Target, a PqqD family protein from Paracoccus: MILQLGSVDFCRKVQILAYIPSPDCVACDMEEGIAILDLHSNTYFSLDPVGASVWRAIEASPSTLDDLARGIAGEYDVTPEVCRPDIAGLLDDMMQHGLVRTA

Starting design, an 80-residue minibinder: NPNEKSYSNMYSIQIERLPDGKTYRVWVEDRGGKRWIWILLFKGGELYVLYVSSDDYDDEMVRMVKKVVKLIIKIEAALQ

The binder's first strand pairs, backbone to backbone, with the target's stretch from Y44 to D48. On one side, binder loops meet a target helix carrying D86, L90 and D93. On the other, the binder's helix lies against target M30, E31 and Y44. All structures and outcomes here are computed, so experiments might show something different.

## Mutant 1: position 11

Binder Y11, in the first strand, makes a backbone hydrogen bond with target S46. What follows from swapping Y to T at position 11?

Result: The mutant scores far below the starting design and has no reliable modelled pose. Threonine generally suits strands and keeps the same backbone groups, so that bond alone does not explain the loss.

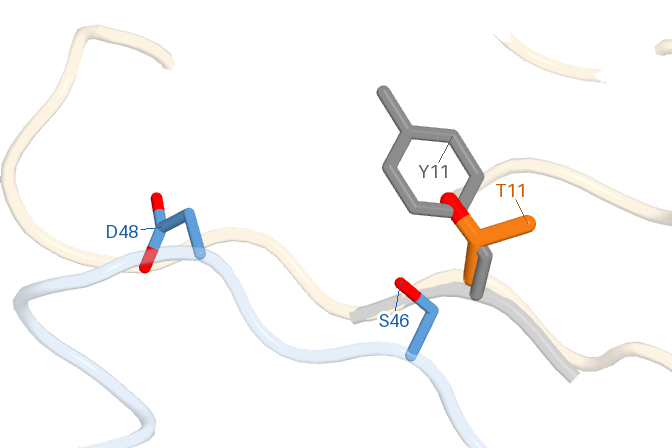
Y to T at position 11, with the old side chain gray, the new one orange, and target S46 and D48 blue. Throughout, dashed lines are the polar contacts of just the one model drawn; the text goes by what most predictions agree on, which may be fewer bonds.

## Mutant 2: position 13

Binder I13 pairs with the backbone of target Y44 and rests against that residue. How does I to D at position 13 fare?

Result: Predicted affinity decreases sharply, and the binder cannot be placed with confidence. Aspartate probably fits poorly because it puts a charge at a nonpolar contact and tends to disfavor strands.

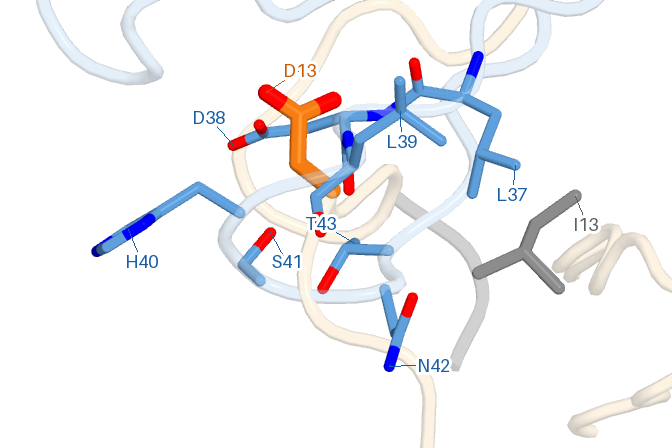
I to D at position 13, laid onto the earlier design's pose, near target L37, N42 and T43.

## Mutant 3: position 11

Binder Y11 is an aromatic residue whose backbone pairs with target S46. What does Y to H at position 11 do?

Result: The swap is predicted to be very harmful, leaving the bound arrangement uncertain. Since neither threonine nor histidine substitutes, tyrosine's larger ring may support the strand or its surroundings.

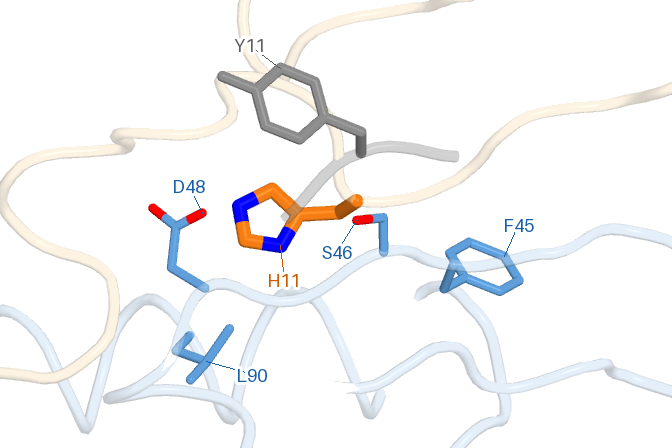
Y to H at position 11, overlaid on the earlier pose, with target F45, S46, D48 and L90.

## Mutant 4: position 9

Binder N9, in the loop before the first strand, touches target D48 and hydrogen-bonds to it through the backbone. What is the effect of N to R at position 9?

Result: The mutant is predicted to bind better and becomes the running best. R9 makes the same contacts, so the gain may come from general attraction between its positive charge and the acidic D48.

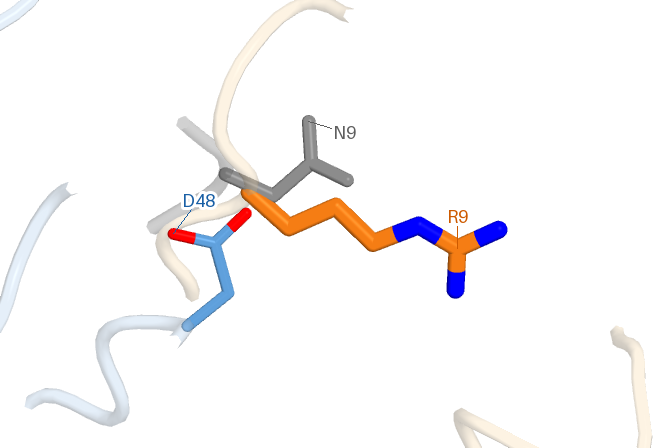
N to R at position 9, beside target D48.

## Mutant 5: position 12

In the first strand, binder S12 sits against target F45. What happens with S to G at position 12?

Result: This is a much poorer predicted binder than the running best, with no dependable pose. Glycine offers the ring no side chain, and its flexibility probably loosens the strand.

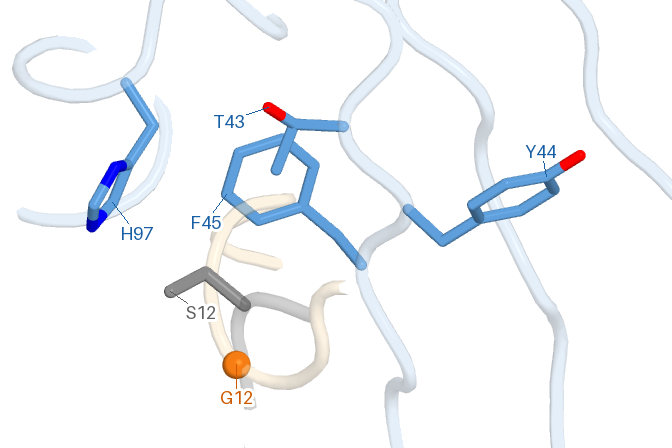
S to G at position 12, placed on the earlier pose, with target T43, Y44, F45 and H97.

## Mutant 6: position 9

Binder R9 lies against target D48 and bonds to it through the backbone. How does R to H at position 9 compare?

Result: It scores below the running best. The D48 contacts persist and binder M10 gains contact with target F45, but binder K67 loses a salt bridge to target E32. Histidine is mostly uncharged, which plausibly weakens the attraction to D48.

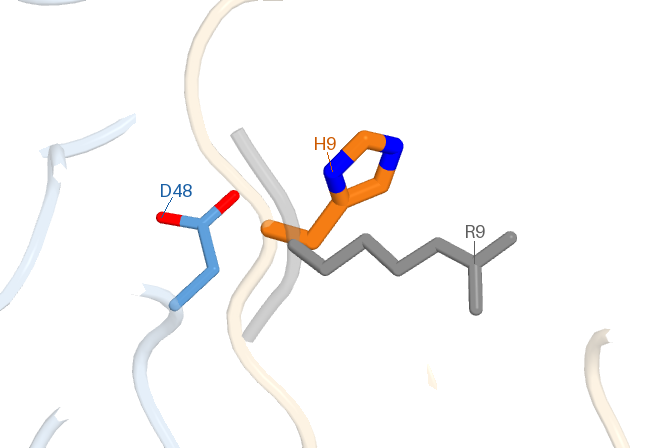
R to H at position 9, next to target D48.

## Mutant 7: position 9

Binder R9 touches target D48, with its backbone supplying the hydrogen bonds. What comes of R to G at position 9?

Result: Predicted affinity decreases greatly, and no trustworthy pose emerges. Besides removing the charge, glycine may make the loop too mobile to hold those bonds.

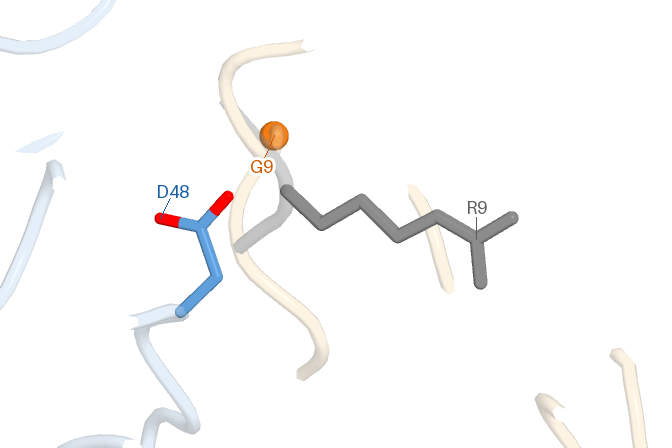
R to G at position 9, with target D48.

## Mutant 8: position 14

In the running best, binder strand residue Q14 touches target T43 and hydrogen-bonds to it. Where does Q to F at position 14 rank?

Result: The mutant scores far below the running best, and its placement is unresolved. A phenyl ring cannot replace glutamine's hydrogen bonding and may be too bulky for this polar spot.

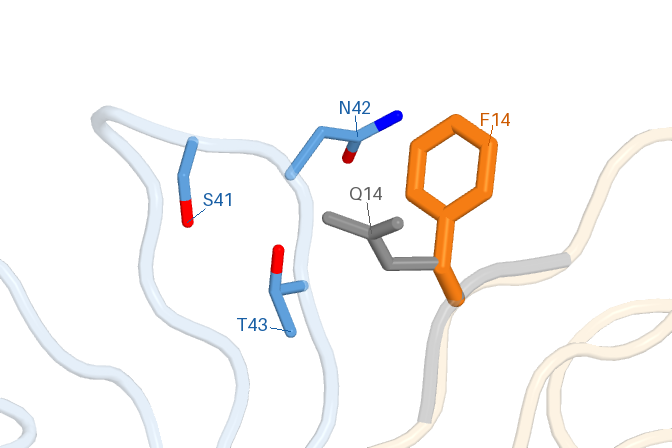
Q to F at position 14, near target S41, N42 and T43.

## Mutant 9: position 12

Binder S12 meets target F45 with a small polar side chain. What does S to A at position 12 bring?

Result: Predicted affinity increases, and A12 joins R9 in the running best. Alanine still rests on F45. Its methyl group probably suits the ring better than serine's hydroxyl, while providing contact and backbone restraint that glycine lacks.

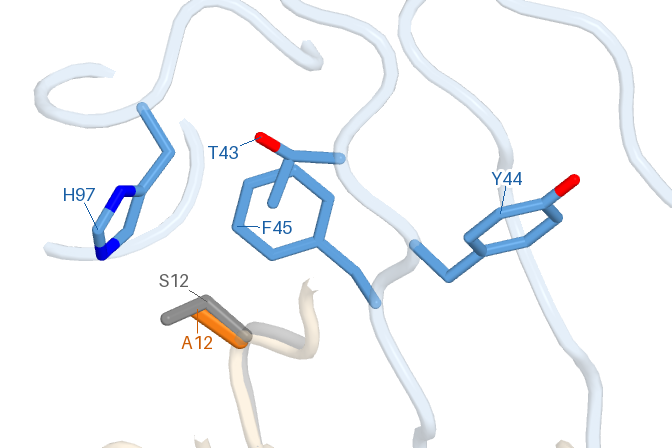
S to A at position 12, with target T43, Y44, F45 and H97.

## Mutant 10: position 7

Binder loop residue Y7 leans on target D86. How does the design respond to Y to L at position 7?

Result: The swap is predicted to be harmless but brings no clear gain, so Y7 stays. L7 touches target C83 and D86 and makes a backbone hydrogen bond to D86. An aromatic ring appears unnecessary here.

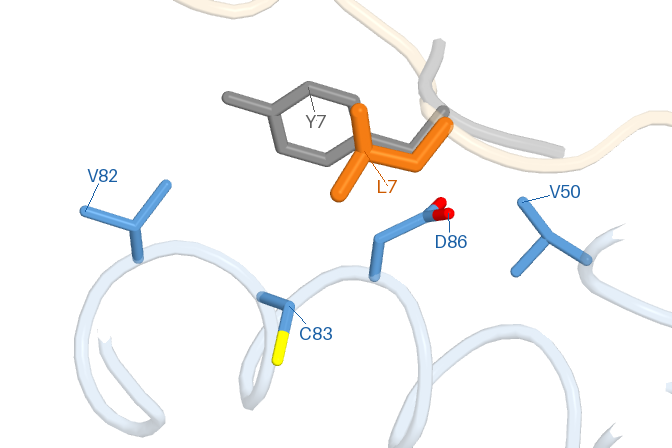
Y to L at position 7, among target V50, V82, C83 and D86.

## Mutant 11: position 9

Binder R9 remains against target D48, joined by backbone hydrogen bonds. What is expected from R to K at position 9?

Result: Predicted affinity is about the same, and R9 is retained. Lysine preserves the D48 contacts. Positive charge is the likely common factor, since asparagine, histidine and glycine all score below arginine.

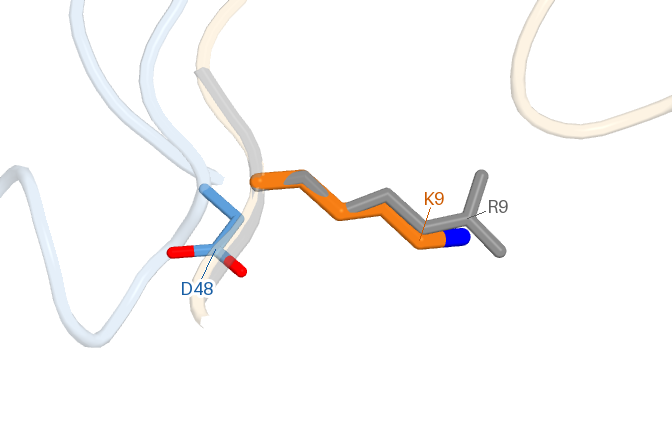
R to K at position 9, alongside target D48.

## Mutant 12: position 8

Binder loop residue S8 touches target V50 and makes a backbone hydrogen bond to target D86. How does S to T at position 8 score?

Result: It is roughly level with the running best and is not carried forward. T8 keeps the V50 contact but loses the bond, and binder Y7 no longer rests on D86. These loop contacts with D86 therefore seem to contribute little.

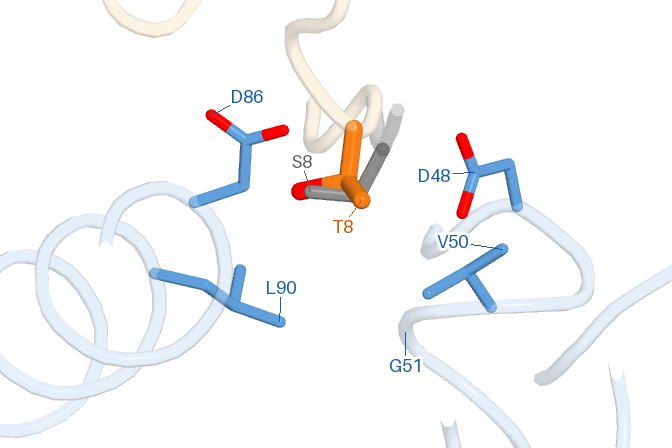
S to T at position 8, near target D48, V50 and D86.

## Mutant 13: position 31

From another loop, binder R31 forms salt bridges with target D86 and D93 and lies against L90 and D93. What follows from R to W at position 31?

Result: The mutant is predicted to bind far worse. W31 touches D93 and hydrogen-bonds to it, but the salt bridges and L90 contact are gone. A neutral ring probably cannot replace a positive charge beside this acidic helix.

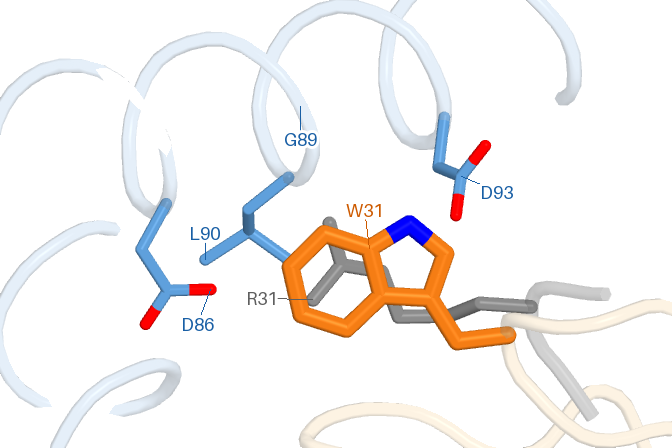
R to W at position 31, with target D86, G89, L90 and D93.

## Mutant 14: position 13

Binder I13 meets target Y44 through both packing and backbone pairing. What happens with I to H at position 13?

Result: The swap is predicted to be very harmful, and the complex has no reliable geometry. As with aspartate, a more polar residue seems unable to match isoleucine's greasy surface and preference for strands.

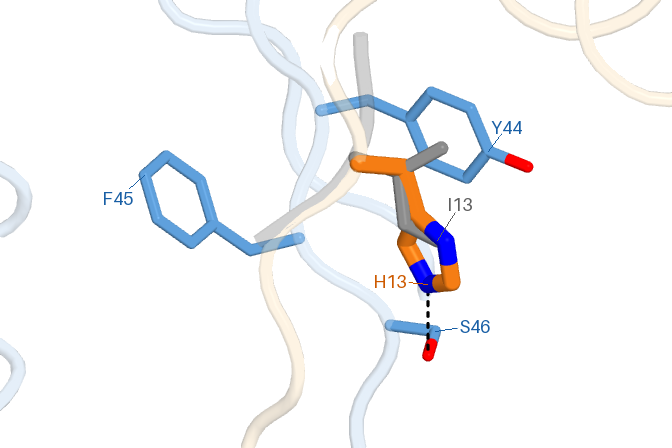
I to H at position 13, beside target Y44, F45 and S46.

## Mutant 15: position 10

At the start of the first strand, binder M10 nestles against target L47, L90 and D93. How does M to L at position 10 fare?

Result: It is a much poorer predicted binder and cannot be confidently positioned. Both residues are hydrophobic, so shape is the likely issue: methionine's flexible, unbranched chain may reach between the target's strand and helix where leucine cannot.

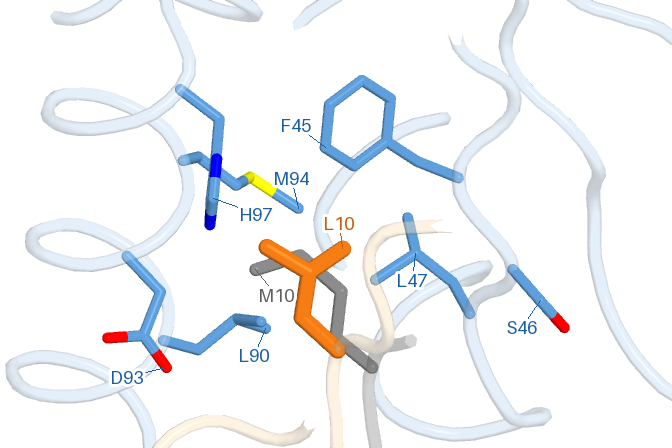
M to L at position 10, among target F45, L47, L90, D93 and M94.

## Mutant 16: position 31

Binder R31 pairs its charge with target D86 and D93 and also contacts L90. What does R to Y at position 31 do?

Result: Predicted affinity decreases steeply. Y31 only rests against D93, and binder Y7 loses its contact with D86. As with tryptophan, the missing charge is a likely cause, perhaps compounded by a rigid ring.

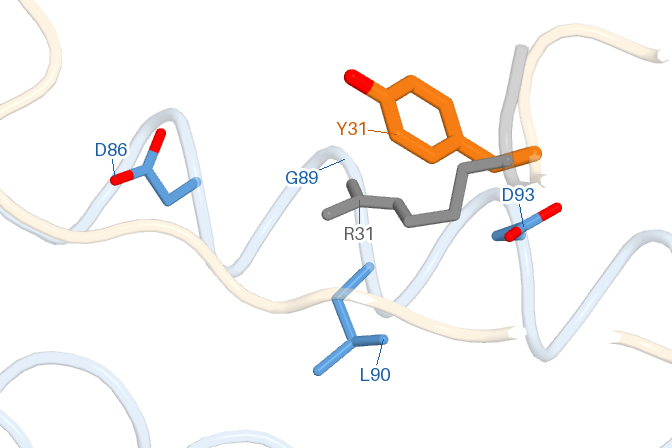
R to Y at position 31, near target D86, G89, L90 and D93.

## Mutant 17: position 72

In the running best, I72 of the binder's helix touches target Y44. What is the effect of I to H at position 72?

Result: The mutant is predicted to bind far better and becomes the running best. H72 keeps the contact and adds a hydrogen bond to Y44. Binder I15 and L71 also come against Y44, and binder K67 gains a salt bridge to target E31. Histidine may supply a partner for the tyrosine's hydroxyl, helping the helix and strand settle around the ring.

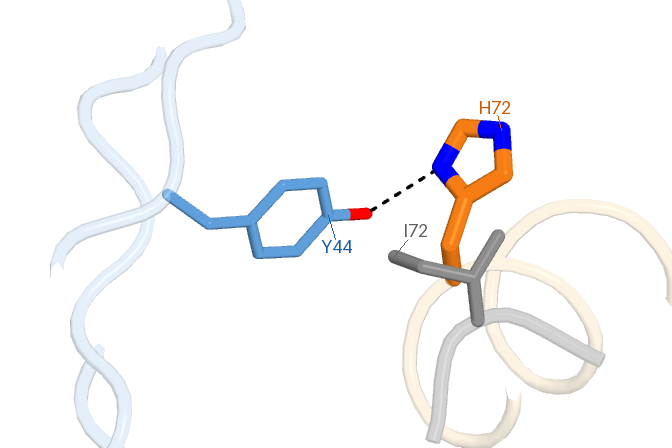
I to H at position 72, beside target Y44.

## Mutant 18: position 31

Binder R31 now forms a salt bridge with target D93, hydrogen-bonds to the backbone of G89 and touches L90. How does R to L at position 31 compare?

Result: It scores below the running best, so R31 stays. L31 touches only D93, while binder S8 loses contact with target V50 and binder R9 loses a backbone hydrogen bond to target D48. The loss of arginine's charge and reach is again a plausible reason.

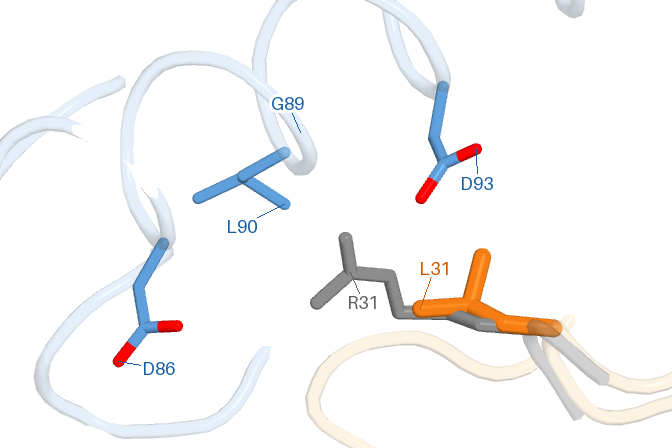
R to L at position 31, alongside target D86, G89, L90 and D93.

## The design and its target

The overall best is mutant 17, which combines N to R at position 9, S to A at position 12 and I to H at position 72. It is predicted to bind far better than the start, with a confidently modelled interface.

Its sequence: NPNEKSYSRMYAIQIERLPDGKTYRVWVEDRGGKRWIWILLFKGGELYVLYVSSDDYDDEMVRMVKKVVKLHIKIEAALQ

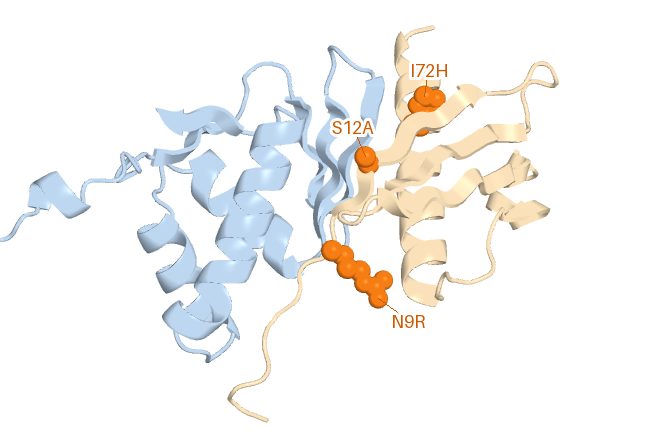
The whole final complex, with the target pale blue, the binder pale orange and the side chains that differ from the start as orange spheres.

The predictions favor a binder whose strand pairs with target Y44, S46 and D48 and carries closely fitted side chains. These are flexible methionine at position 10, tyrosine at 11, small nonpolar alanine at 12 against target F45, hydrophobic isoleucine at 13 against target Y44, and glutamine at 14 to hydrogen-bond with target T43. In the binder's helix, they favor histidine at 72, which both touches and hydrogen-bonds to target Y44, with binder I15, V68, L71 and I75 gathered around the same residue.

Positive charge is favored near the target's aspartates: arginine or lysine at binder position 9 beside D48, and arginine at 31 beside D93. Binder loop positions 7 and 8 are more forgiving, accepting leucine and threonine respectively. The predictions argue against glycine at 9 or 12, neutral replacements at 9 or 31, leucine at 10, threonine or histidine at 11, polar residues at 13, and phenylalanine at 14.